# Side-chain swaps in a nanobody modeled against a DUF5655 domain

The site on this DUF5655 domain-containing protein from Alphaproteobacteria posed a problem of mixed chemistry. A binder had to cover greasy side chains on strands and helices while accommodating neighboring loops rich in lysine and threonine. All structures and binding effects described here were computed, and none was tested experimentally.

Target sequence: MKFAQSLGSDVEIAPKKTSVSLRRKKQFALITPAIKTRIDLGVALKGEEPTARLETYNAMCSHRIRLEAVSDFDDDAKGWVKDAYSRSG

Starting nanobody (VHH) sequence: DVQLQESGGGLVQAGGSLRLSCAASGSLNLFETKGWWRQAPGKEREFVARIDSRGTTKLADSVKGRFTISIDSAENTLALQMNRLKPEDTAVYYCFAELILEYWGQGTQVTVSS

Modelled complex:
């Protein structure tokens, strides 16, 4: 348990059938192995302007970051998860 | 969910060799760290070997020179080559992979007889 644990001691890691939810009082991120070559990292950043990397997603997590290589989990992606964490507490 | 499946375990005489494999439902290249841990009866799970996304490997001191970790990108499998096996290597061996979270296999039994 690495990056998820570094966010804060109040993070609950909640496995689901096809994904893993990261939660405080509410879900702030959702990690989904969408296809063999891609993990979709959902983040709860309602109101944030979409970009090429921060795409509109769904009602559960307003945005999605596509991770197709380890390098896609960069400082920008980490920053978005940290922001979603901050907003959920 | 990411699924990891170990294979290649079994019974082998001391001095022998085994090759463990770990198949993943997602591309192993998506993970920062991949590796092996083991747990002998009545003992804590202990680190055996890891390989990161850059190909850098680390092995536990107890297995250095005897075990080799590798990835077959074409087959999308993580392998552990175990040579000169000792009875002390008897354990359940677990595959793991890590990005954001840790994912673990169910384990495969390795038994080394004297």

Numbering is sequential along each chain rather than by an antibody scheme. Each trial applied one swap to the incumbent, the best design up to that point. Residues belong to the binder unless labeled as the target's.

## 1. p.Ser53Trp

Ser53, in CDR2, rested against Val70 on a target helix. Computed against the starting design, p.Ser53Trp was positive for binding and was carried forward. Tryptophan met the same valine, probably covering it better with its broad nonpolar ring.

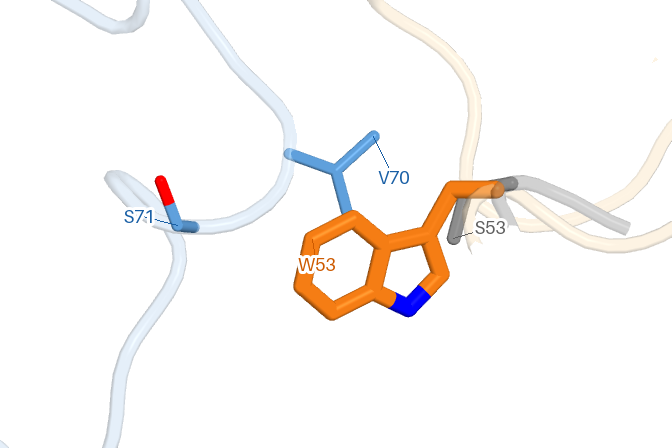
Close-up of p.Ser53Trp with target Val70 and Ser71, showing the old side chain in gray, the new one in orange and target residues in blue. These views use one predicted model apiece and draw its polar contacts as dashes; the text counts only contacts that most of the models share.

## 2. p.Asn29Trp

Asn29, in CDR1, only grazed target Val70. The p.Asn29Trp variant was predicted to bind far less tightly than the incumbent. No reliable pose emerged, so the cause was uncertain, although the loop may have lacked room for an indole.

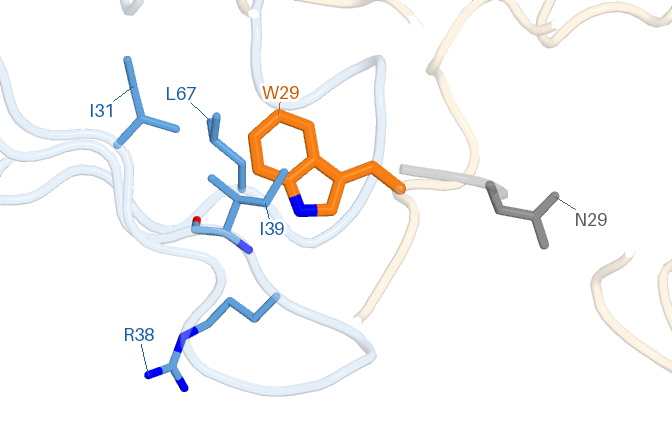
The p.Asn29Trp variant overlaid on the earlier pose, with target Ile31, Arg38, Ile39 and Leu67.

## 3. p.Leu30Lys

Leu30, in CDR1, lay against target Thr37, Arg38, Ile39 and Glu68. Predicted binding was greatly diminished by p.Leu30Lys, and the complex could not be modeled with confidence. Burying a positive charge near the target's arginine and isoleucine was plausibly costly, despite the nearby glutamate.

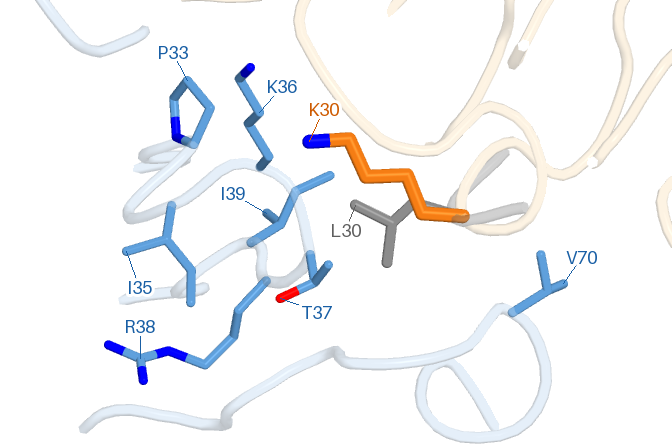
The p.Leu30Lys variant overlaid on the earlier pose, with target residues including Thr37, Arg38 and Ile39.

## 4. p.Leu30Gln

This swap put a neutral amide in place of the same leucine on target Thr37, Arg38, Ile39 and Glu68. With p.Leu30Gln installed, the nanobody was expected to be a far inferior binder. Its pose was also uncertain, suggesting that polarity was unwelcome here even without charge.

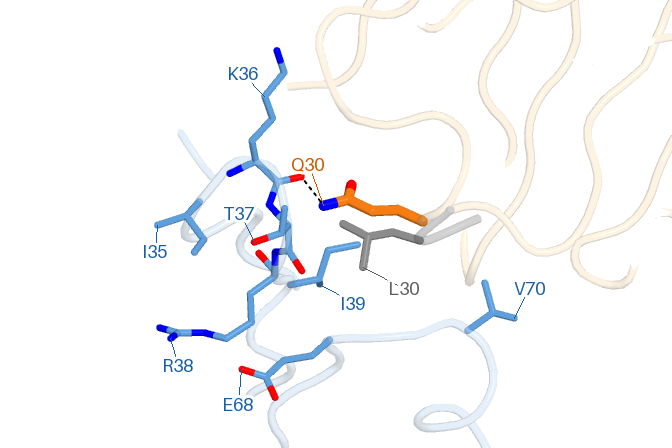
Close-up of p.Leu30Gln amid target residues including Thr37, Arg38, Ile39 and Glu68.

## 5. p.Trp53Ala

Trp53 covered target Val70 in the incumbent. Trimming it with p.Trp53Ala was computed to be negative for binding. Alanine still reached the valine, but, like the original serine, presumably buried less of it than tryptophan did.

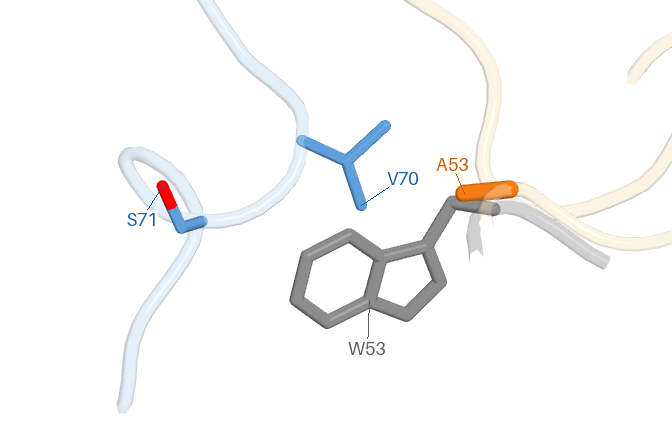
Close-up of p.Trp53Ala beside target Val70 and Ser71.

## 6. p.Leu101Val

Leu101, in CDR3, nestled among the target's strand residues Ile13, Val20 and Ile31. The modeled p.Leu101Val complex was tighter than the incumbent's, and this variant took its place. Valine kept all three partners, while framework Asp1 and Val2 gained packing against target Thr18 and Pro33, respectively. The shorter side chain may have let the nanobody settle closer.

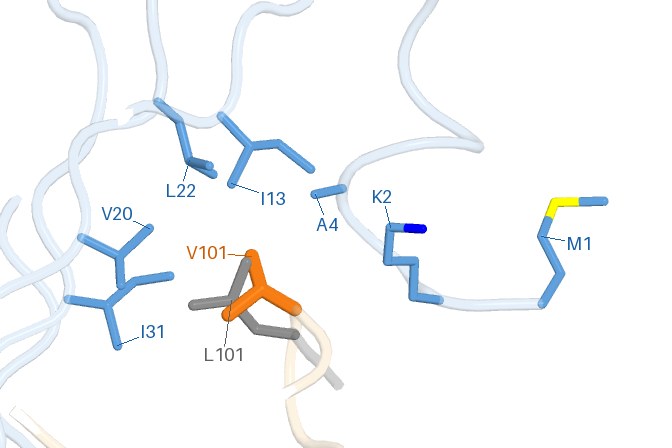
Close-up of p.Leu101Val with target residues including Ile13, Val20 and Ile31.

## 7. p.Ile100Phe

Ile100, in CDR3, formed backbone hydrogen bonds with target Phe3 and Ala4, and its side chain contacted target Ile31, Leu41 and Phe73. Predicted binding was sharply reduced by p.Ile100Phe. No credible pose was found. The rigid ring probably could not fit this hydrophobic recess while preserving the backbone pairing.

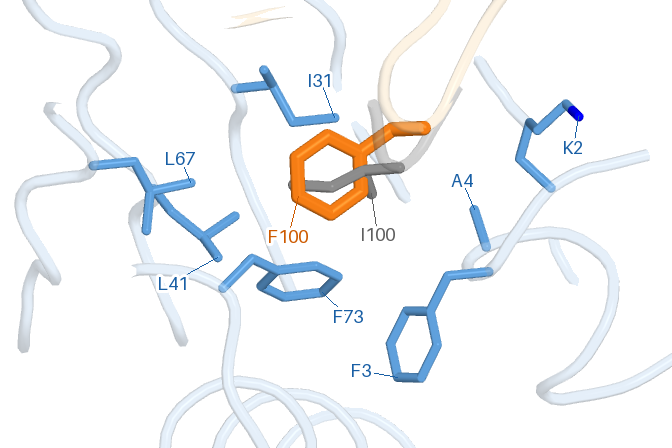
Close-up of p.Ile100Phe with target residues including Phe3, Ala4, Ile31, Leu41 and Phe73.

## 8. p.Leu30Trp

Leu30 still sat against target Thr37, Arg38, Ile39 and Glu68. Carrying p.Leu30Trp, the nanobody was predicted to be a much poorer binder. Tryptophan added target Pro33 and Lys36 and hydrogen-bonded to the backbone of target Thr37, but left target Glu68. Phe31 also lost target Ile39, and Trp53 lost target Ser71. The bulky ring apparently made its contacts at its neighbors' expense.

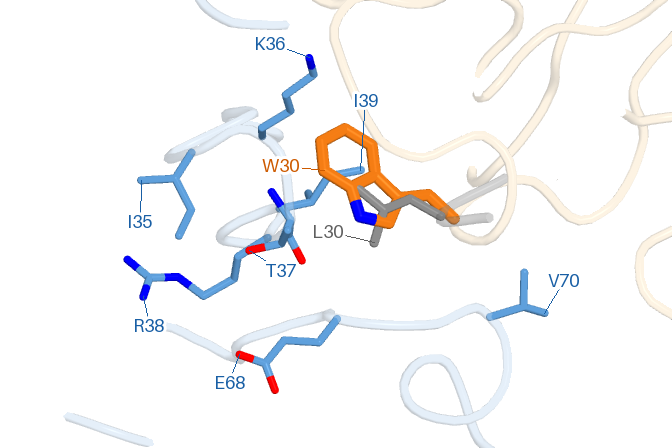
Close-up of p.Leu30Trp with target residues including Lys36, Thr37, Arg38 and Ile39.

## 9. p.Glu32Phe

Glu32, in CDR1, leaned on target Val70. Computed against the incumbent, p.Glu32Phe was strongly negative for binding. The ring kept that contact and reached target Phe73, but Val2 parted from target Pro33 and Trp53 from target Ser71. The added bulk may have shifted the binder, outweighing any hydrophobic gain.

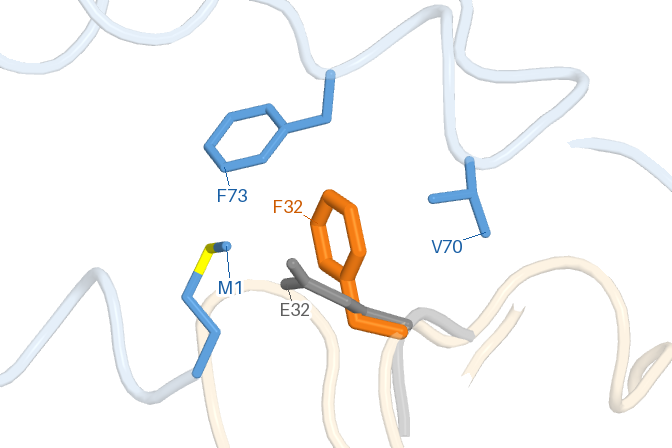
Close-up of p.Glu32Phe with target Met1, Val70 and Phe73.

## 10. p.Phe31His

Phe31, in CDR1, packed against target Ile39. The p.Phe31His variant was predicted to bind less tightly than the incumbent. Histidine left the isoleucine and only brushed target Val70. Leu30 gained target Ala69 and framework Asn76 gained target Lys36, but Asp1 and Val2 lost their packing on target Thr18 and Pro33. A smaller, more polar ring seemed a poorer partner for isoleucine.

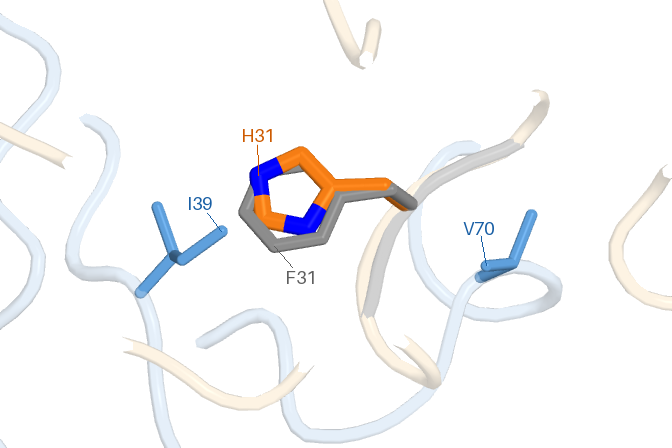
Close-up of p.Phe31His with target Ile39 and Val70.

## 11. p.Tyr103Gln

Tyr103, in CDR3, made only marginal contact with target Val20 and Ile31. Modeled binding was heavily diminished by p.Tyr103Gln, and glutamine held no consistent contact with the target. Losing such light contacts hardly explained the effect; tyrosine may have supported the shape of CDR3.

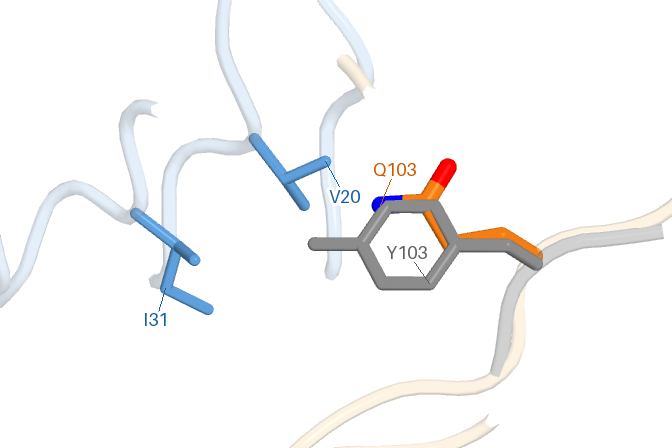
Close-up of p.Tyr103Gln with target Val20 and Ile31.

## 12. p.Val101Phe

Val101 occupied the patch formed by target Ile13, Val20 and Ile31. With p.Val101Phe in place, the nanobody was expected to be a far weaker binder, and no dependable pose was obtained. The order of valine, leucine and then phenylalanine suggested a tight space favoring a compact side chain.

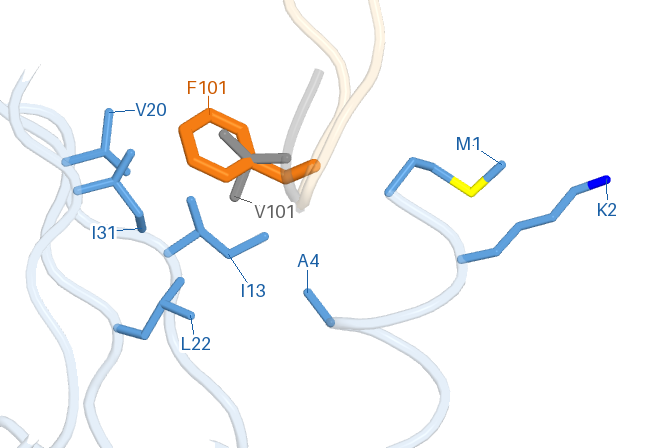
Close-up of p.Val101Phe with target residues including Ile13, Val20 and Ile31.

## 13. p.Asn29Gly

Asn29 remained at the fringe of target Val70. The computed effect of p.Asn29Gly was essentially flat, and the incumbent stayed. Glycine likewise skimmed the valine, although Phe31 lost its packing on target Ile39. Position 29 thus appeared able to do without a side chain, but not to house a very large one.

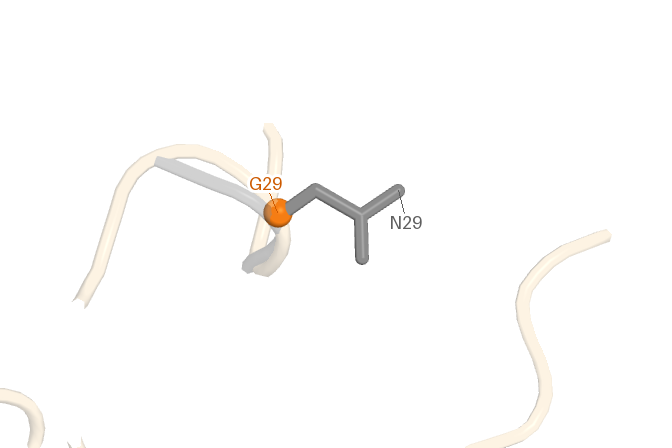
Close-up of p.Asn29Gly, with no target residue near enough to be drawn.

## 14. p.Phe31Ile

This swap replaced the phenyl ring on target Ile39 with a branched aliphatic group. The p.Phe31Ile complex was predicted to be much looser than the incumbent's. Isoleucine left target Ile39 and merely grazed target Val70. Leu30 gained target Ala69, and Glu98 gained packing and a hydrogen bond with target Met1. However, Asp1 lost both its backbone bond and its packing with target Thr18, and Val2 lost target Pro33. Since histidine had fared less badly, ring shape probably mattered alongside hydrophobicity.

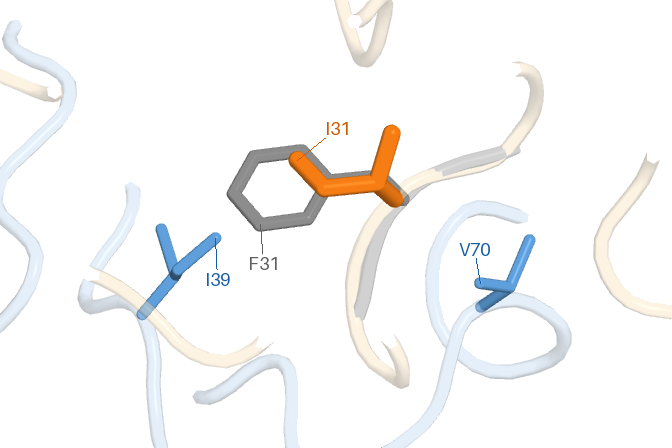
Close-up of p.Phe31Ile with target Ile39 and Val70.

## 15. p.Gly26Ser

Gly26, in CDR1, lay just within reach of target Lys36. Predicted binding was enhanced by p.Gly26Ser, which became the incumbent. Serine itself touched target Pro33 and Lys36 only lightly. Elsewhere, Asp1 gained target Ser19 and Asn76 gained target Lys36, while Trp53 lost target Ser71. The benefit was probably indirect, perhaps arising from a less flexible loop.

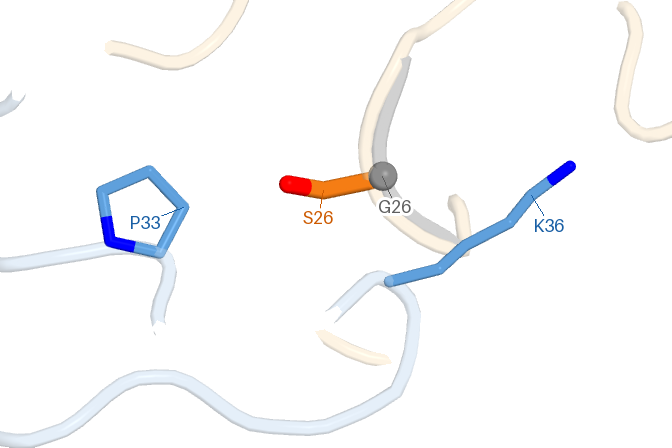
Close-up of p.Gly26Ser with target Pro33 and Lys36.

## 16. p.Ser26Tyr

Ser26 sat at the edge of target Pro33 and Lys36. With p.Ser26Tyr installed, the nanobody was predicted to be an inferior binder. Tyrosine packed against target Pro33, Ile35 and Lys36 and hydrogen-bonded to the proline's backbone, and Trp53 regained target Ser71. Yet Asp1 lost its backbone bond to target Thr18 and its packing on target Thr18 and Ser19. The ring may have pushed the binder's N-terminus aside.

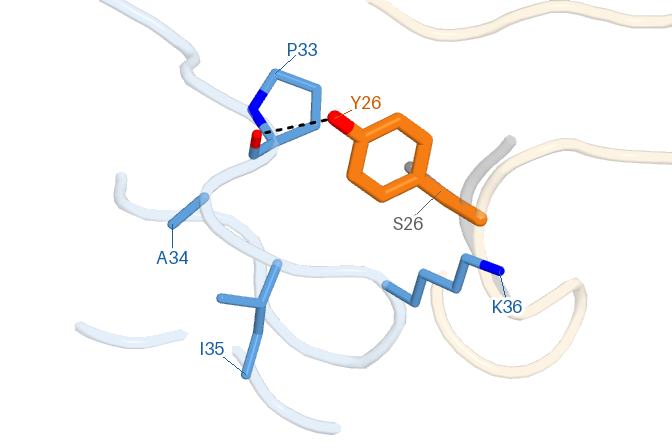
Close-up of p.Ser26Tyr with target Pro33, Ala34, Ile35 and Lys36.

## 17. p.Ser27Val

Ser27, in CDR1, shared a backbone hydrogen bond with target Lys36. Computed against the incumbent, p.Ser27Val was roughly neutral for binding and was not retained. Valine preserved the bond and added packing on target Lys36 and Thr37, while Asn76 lost target Lys36. The backbone seemed to be this position's main contribution.

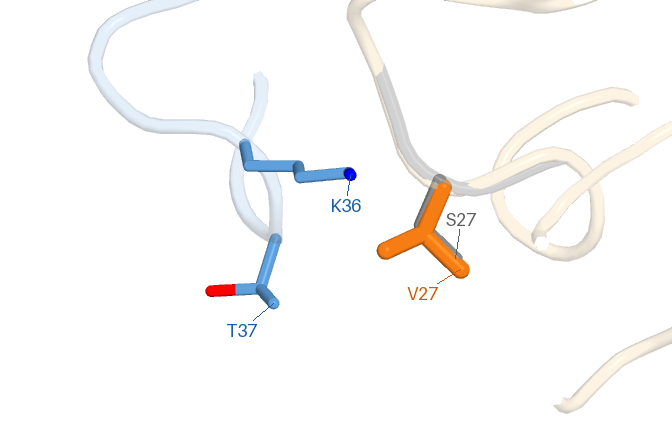
Close-up of p.Ser27Val with target Lys36 and Thr37.

## 18. p.Ser27Pro

This swap placed proline at the serine whose backbone bonded to target Lys36. The p.Ser27Pro variant was predicted to bind far less tightly than the incumbent. Proline packed on target Lys36 and Thr37 as valine had, but the hydrogen bond vanished. Leu30 traded target Thr37 for target Ala69, Asp1 lost target Ser19, and Val2 lost target Pro33. Proline's missing amide hydrogen and constrained backbone were the likely causes.

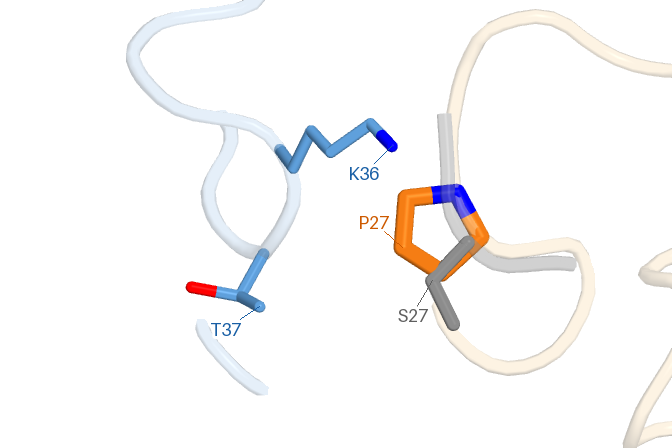
Close-up of p.Ser27Pro with target Lys36 and Thr37.

## The resulting design

The best design was p.Gly26Ser/p.Ser53Trp/p.Leu101Val. It was predicted to bind far better than the starting nanobody, and its interface was modeled with confidence.

Final sequence: DVQLQESGGGLVQAGGSLRLSCAASSSLNLFETKGWWRQAPGKEREFVARIDWRGTTKLADSVKGRFTISIDSAENTLALQMNRLKPEDTAVYYCFAELIVEYWGQGTQVTVSS

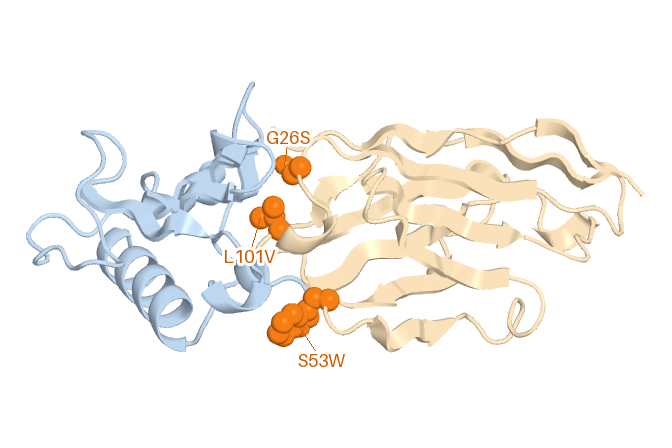
The whole final complex, with the target in pale blue, the binder in pale orange and the side chains changed from the start as orange spheres.

## What the predictions favored

The modeled interface rested on closely fitted nonpolar side chains. In CDR3, the predictions favored isoleucine at 100 against target Ile31, Leu41 and Phe73, and compact valine at 101 against target Ile13, Val20 and Ile31. In CDR1, they favored leucine at 30 and phenylalanine at 31, both on target Ile39. Extra bulk helped at 53, where tryptophan covered target Val70. Small serine suited position 26, and Glu32 and Tyr103 were better kept than given the replacements tried.

Backbone hydrogen bonds framed this packing, linking Asp1 to target Lys17 and Thr18, Ser27 to target Lys36, and Ile100 to target Phe3 and Ala4. The predictions disfavored polar residues at 30, proline at 27, and large aromatics at 26, 29, 30, 32, 100 and 101. New local contacts were no guarantee of predicted improvement, particularly when the binder's N-terminus lost its hold on the target.